# Substitutions in a minibinder against a Piroplasmida KH domain protein

Target, a K Homology (KH) domain-containing protein from Piroplasmida: MTKSSKNDSKLKKPKKNKSKPDKSTKKTRSKKIIKIYDRKPNIKKGLKSYAFVNLRRIPVPPNRMTPLQNNWENIVRTVVERLELQIRMCTKTKCVEVRPSREGMDLSLLQKAQDYLRAFMLGFELKDAEAILRLEDIFIESFEINDVKRLHGDHLSRCIGRISGKDGRTKHAIENMTKTRVILANNKIHIMGSFNSIKLARHSICSLILGSQPGKVYNNLCNSAKRLRERI

Starting minibinder, 82 residues: MDEAARALLRRAERLQERYRGESYLPFQMARFLLSMLRLMRRRKSSPRVLAEDDGLWIVSRADVPPDNSYAAIERILDRLER

Predicted complex (target, then binder):
Amino acid sequence: MTKSSKNDSKLKKPKKNKSKPDKSTKKTRSKKIIKIYDRKPNIKKGLKSYAFVNLRRIPVPPNRMTPLQNNWENIVRTVVERLELQIRMCTKTKCVEVRPSREGMDLSLLQKAQDYLRAFMLGFELKDAEAILRLEDIFIESFEINDVKRLHGDHLSRCIGRISGKDGRTKHAIENMTKTRVILANNKIHIMGSFNSIKLARHSICSLILGSQPGKVYNNLCNSAKRLRERI
Amino acid sequence: MDEAARALLRRAERLQERYRGESYLPFQMARFLLSMLRLMRRRKSSPRVLAEDDGLWIVSRADVPPDNSYAAIERILDRLER
């Protein structure tokens, strides 16, 4: 027997007792689910475990750090207010992290947030990345120029310039005709859009890589886009 | 807004300027803190900050008890200024 029971080993004061359970103090709202509607879940244990298991990390490429900072307020509003998730920037690991705010939360929103942020990290503007949140049939396809044609040095640079065109006109024309968005990231090309739209844009870009004249590529694209609409 | 929020803003601005062109990591952290401080000053619906481990989670106002988010930001600023 010792004095101090287990209560006492913590001891000196445990108890609490007597005061009513602090839970009611913490949950003072009259409609608190725990007291009236449902048995209170073990929120501390369940929420922490649920958030840890469902943590998503999105690496920030160095060239996207400044754009991320410039757009941080908008990203926070989208992820926290609209999607009801929690977000942080881990500058030491250069990752954005997202987690659920509630135990049992619909994880489809978490997946959409991750895809939205990944699109931003690839170079897409936030307004374009928002399509991932609104629409279900938006995909991103990525490929390297060298997978289509092996190019080095100045030849690669000229190819990138040809895909973009003067003031980006060729890229913009492809985007408008196919209803896609295209990112040229050095040797890599990222295309966002519906499945069929991506196929049209990829074909046009690959033709430019292989050396076809921009005017010919654009005319073929116009014809292909017209035929696709008519088959619907 | 209140004087504490304005004081934290001035500290974050000085930290950003101090590290401009020197050390990329503290400069980046100062910029994220500035963005967060500006967002928090805007309205009652502003997100809140929850300190965990080495970082700050940005959460809904409904997810955080009435805690002083500015104190959490101040602790990060104290570390960066050393």

The site combines a helical face of the target, from Met65 to Glu81, with neighboring strands and loops that include Gln86 to Lys92 and Glu97 to Arg99. The binder lays its second helix across the helical face and pairs its second strand with target Ile87. All structures and outcomes here come from prediction, and none was measured experimentally.

Each mutant is compared with the parent sequence, meaning the best design up to that point.

## The helix center and the paired strand

With F32P+L56M, the modelled interface deteriorates. Binder Phe32 lies against target Met65, Leu68, Gln69, Trp72, Met89 and Thr91, whereas proline reaches only Trp72. Position 56 stays peripheral. The binder shifts, losing contacts from its Ser35 and Leu39 while its Pro47 meets target Glu81. Proline probably both underfills the site and strains the helix, though the methionine may contribute.

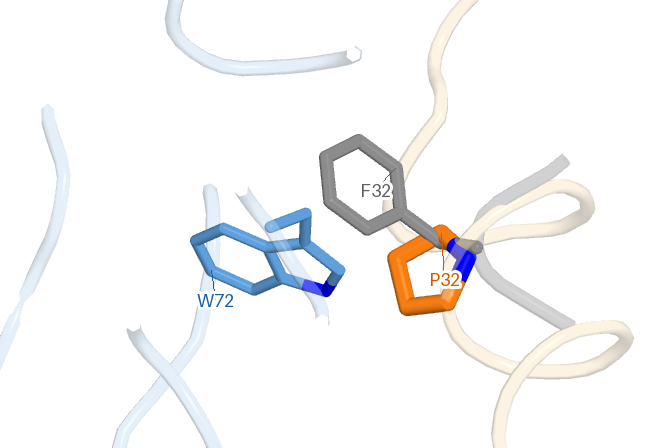
F32P near target Trp72, with the old binder overlaid on the new pose; close-ups show old side chains in gray, new ones in orange and target residues in blue. Throughout, dashed lines are the polar contacts of just the one model drawn; only those that persist from model to model count as bonds in the text.

W57Q+V59Q ranks far worse. In the parent sequence, Trp57 spreads over target Leu55, Gln86 to Arg88 and Glu97 to Arg99, and Val59 rests on target Gln86. The mutant has no reliable placement, plausibly because flexible, polar glutamines cannot replace that nonpolar surface.

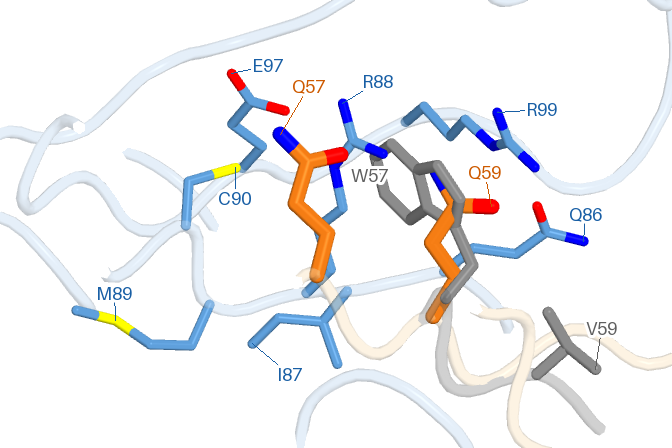
W57Q+V59Q overlaid on the parent pose, near target Gln86 to Cys90, Glu97 and Arg99.

D54G+I58H leaves the ranking essentially unchanged. Binder Asp54 only grazes target Lys92, so glycine gives up little. Despite a shift in pose, His58 keeps isoleucine's packing against target Trp72, Val76 and Ile87 and its backbone hydrogen bond to Ile87, and adds a hydrogen bond to Trp72. The parent sequence is retained.

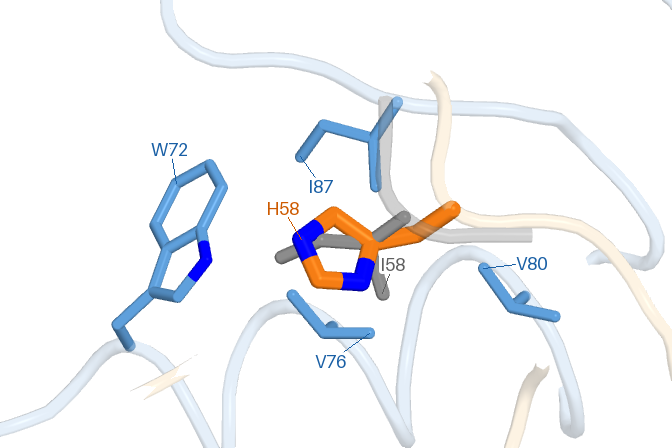
I58H among target Trp72, Val76, Val80 and Ile87.

V59L ranks worse. The contact between binder Val59 and target Gln86 gives way to an uncertain pose. Since leucine is also nonpolar, shape may be what matters: valine is shorter, and its β-branching suits a strand.

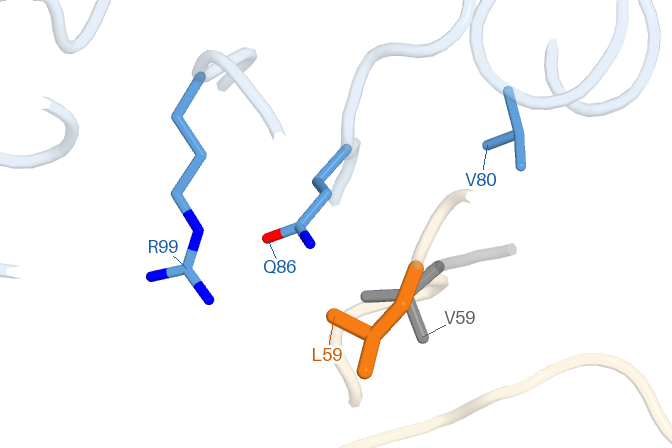
V59L overlaid on the parent pose, with target Val80, Gln86 and Arg99.

## The flanking loops and the contact at target Thr91

The modelled interface deteriorates under P47R+S60N. Binder Pro47 skims target Val76, Val80 and Glu81, Ser60 skims Val80, and the mutant cannot be placed with confidence. Such light contacts explain little, although proline may help hold the loop's shape.

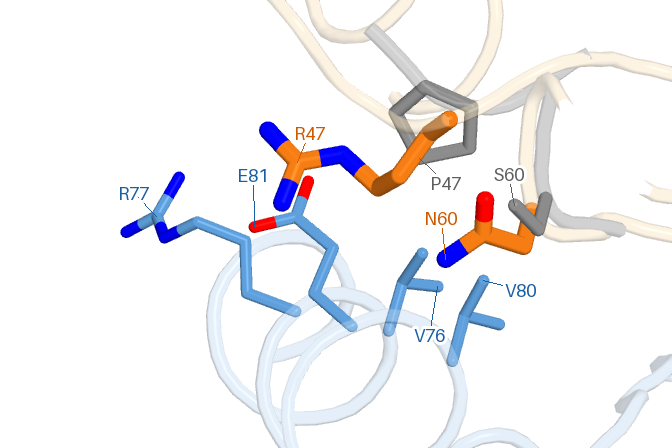
P47R+S60N overlaid on the parent pose, beside target Val76, Arg77, Val80 and Glu81.

M29E+L56Q ranks better and becomes the parent sequence. Binder Glu29 packs against target Thr91 as methionine did, and its carboxylate adds a hydrogen bond there. Gln56 remains at the margin, near target Arg88. The pose also adjusts, bringing binder Pro47 onto target Glu81 and relieving a close approach between the positive charges of binder Arg42 and target Arg77. Either substitution could be responsible.

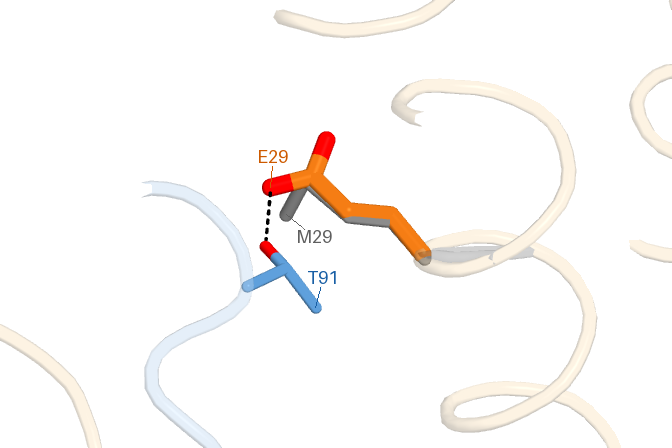
M29E beside target Thr91, with the old binder overlaid on the new pose.

## Outlying positions and the helical face

For Y24F+A72F, the ranking is worse. Neither binder position touches the target consistently, before or after. The pose moves and binder Arg42 again approaches target Arg77, so the cost may be indirect, through altered packing within the binder.

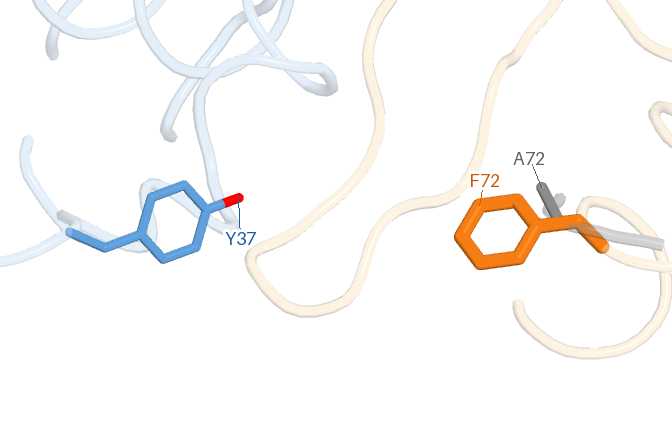
A72F shown with target Tyr37.

F32V+D63S makes the modelled interface deteriorate sharply, and no dependable pose remains. Valine is probably too small to span the patch around target Trp72 and Met89 that binder Phe32 covers. Serine may also be too short to keep the hydrogen bond from binder Asp63 to target Gln86.

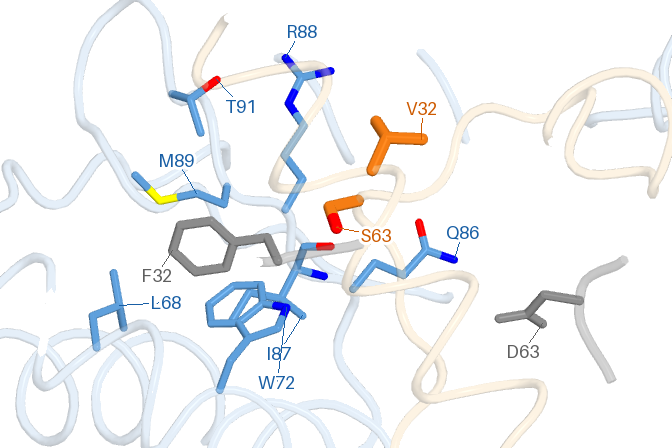
F32V+D63S overlaid on the parent pose, with target Leu68, Trp72, Gln86 to Met89 and Thr91.

F32N+L39K also ranks far worse. Asparagine puts a small polar group where binder Phe32 covered a largely hydrophobic patch. Lysine replaces Leu39, which lay against target Glu73 and Arg77, and could be repelled by the arginine. With no trustworthy pose, both explanations are inferences.

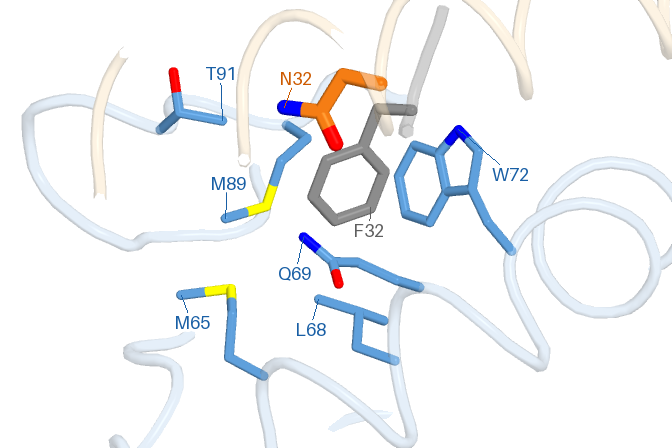
F32N overlaid on the parent pose, facing target Met65, Leu68, Gln69, Trp72, Met89 and Thr91.

The S46R+A72Y mutant ranks worse. Binder Ser46 brushes target Glu81, but neither new side chain finds a lasting partner. As the pose shifts, binder Glu29 loses its hydrogen bond to target Thr91, and binder Arg42 trades a salt bridge with target Glu73 for proximity to Arg77. A new contact from binder Arg38 and relief of a like-charge approach at binder Arg43 apparently do not compensate.

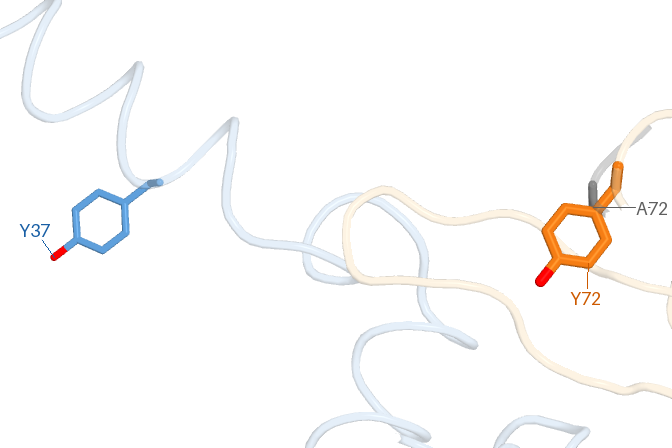
A72Y shown with target Tyr37.

With E29Q+F32H, the modelled interface deteriorates severely. The parent's contacts from Glu29 to target Thr91 and from Phe32 to the Trp72 patch give way to an unresolved placement. Histidine is aromatic but smaller and more polar than phenylalanine, which may suit this patch poorly. Losing the charge at binder position 29 could matter too.

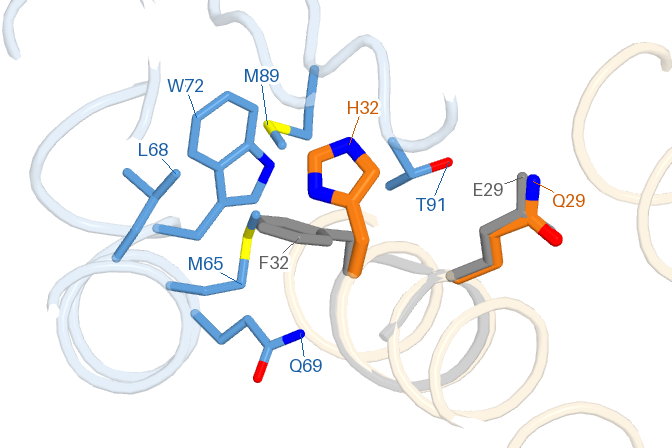
E29Q+F32H overlaid on the parent pose, near target Met65, Leu68, Gln69, Trp72, Met89 and Thr91.

## The target's strands and the start of its helical face

D63E improves the modelled interface and is carried forward. Binder Glu63 keeps aspartate's hydrogen bond to target Gln86, and binder Met36 gains packing on target Val76. The extra methylene may let the carboxylate reach its partner while the helix settles more comfortably.

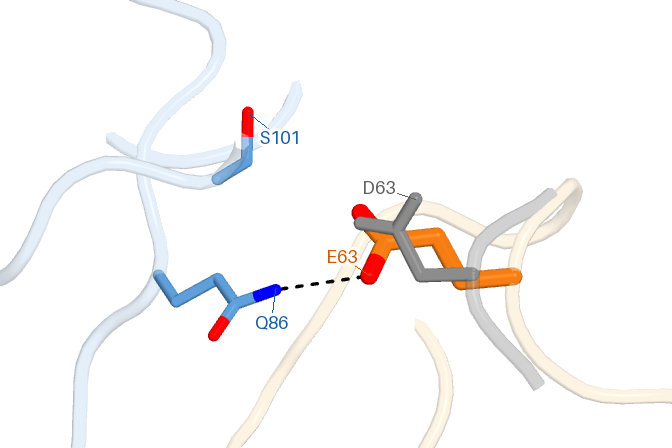
D63E with target Gln86 and Ser101.

R42H+W57F ranks far worse. Binder His42 loses arginine's salt bridge to target Glu73, and Phe57 keeps much of tryptophan's footprint but no longer reaches target Glu97 or Val98. In the shifted pose, binder Leu39 replaces Met36 on target Val76, and binder Leu50 meets target Ile43. The lost charge pair and the smaller ring are both plausible causes.

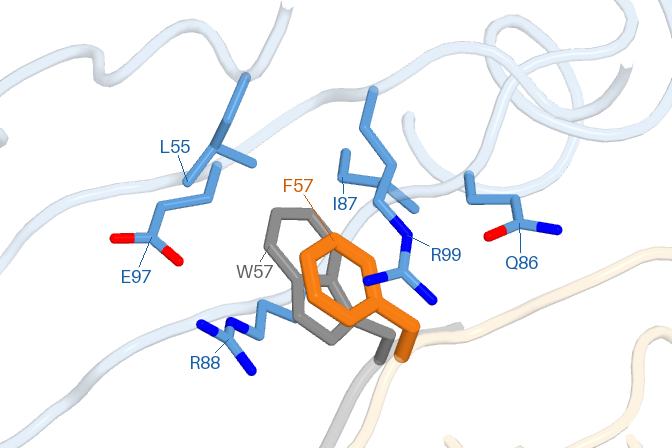
W57F near target Leu55, Gln86 to Arg88, Glu97 and Arg99, with the old binder overlaid on the new pose.

Under Q28R+P65E the modelled interface improves, giving a new parent sequence. Binder Gln28 makes only glancing contacts in the preceding parent, whereas the longer Arg28 packs on target Met65 and hydrogen-bonds to Thr66 and Gln69. Binder position 65 has no steady contact with either side chain. Arginine is thus the likelier contributor, though it is not tested alone.

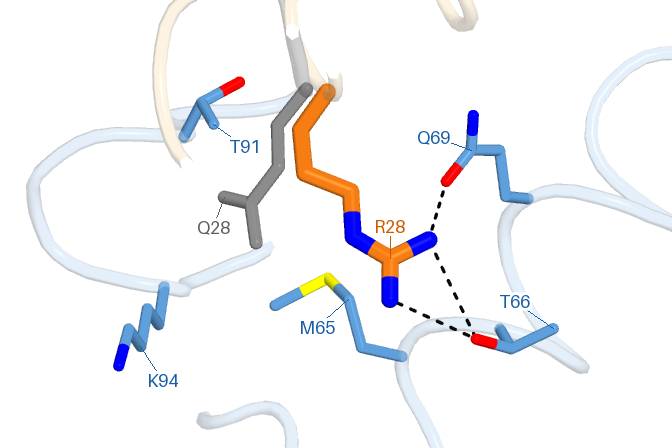
Q28R with target Met65, Thr66, Gln69, Thr91 and Lys94.

I58Y ranks far worse. Binder Tyr58 leaves target Trp72 and Val76, lying instead on Gln86 to Arg88 and Arg99 and hydrogen-bonding to Glu97. The backbone bond to target Ile87 passes to binder Val59, suggesting a slipped strand register. Binder Arg28 loses its bond to target Thr66, and Glu29 its packing on Thr91. Since histidine was tolerated here, tyrosine's bulk is a likelier problem than its polarity.

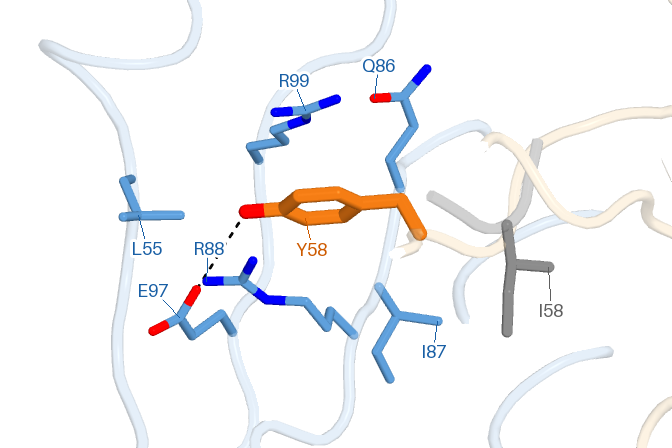
I58Y near target Leu55, Gln86 to Arg88, Glu97 and Arg99, with the old binder overlaid on the new pose.

## What this target wants

The best design carries Q28R+M29E+L56Q+D63E+P65E. It ranks far better than the start, and its interface is predicted with confidence.

Its sequence: MDEAARALLRRAERLQERYRGESYLPFREARFLLSMLRLMRRRKSSPRVLAEDDGQWIVSRAEVEPDNSYAAIERILDRLER

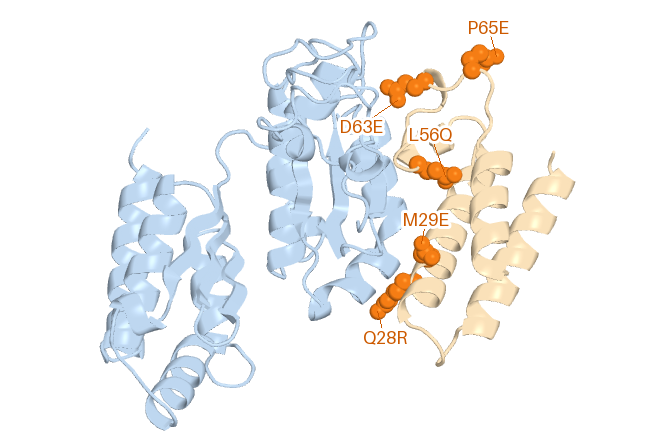
The final complex, with the target in pale blue, the binder in pale orange and side chains that differ from the start as orange spheres.

The predictions favor a hydrophobic center: binder Phe32 on the patch around target Trp72 and Met89, Trp57 across the target's strands, and a compact Val59 on target Gln86. Position 58 suits a medium-sized side chain that preserves backbone pairing with target Ile87. Every replacement of Phe32 or Trp57 ranks worse, although each comes with a second substitution.

Around that center, they favor long polar side chains. Binder Arg28 reaches target Thr66 and Gln69, and Glu63 bonds to target Gln86 and Ser101. Glu29 packs on target Thr91, though its hydrogen bond is absent from the final model. Salt bridges join binder Arg42, Arg43, Glu52 and Asp54 to target Glu73, Glu81, Arg99 and Arg88, respectively.

The predictions argue against shrinking the aromatic anchors, enlarging Val59, placing tyrosine at binder position 58, and crowding target Arg77 with positive charge. Aromatic rings at binder position 72, tried only in double mutants, add no steady contact.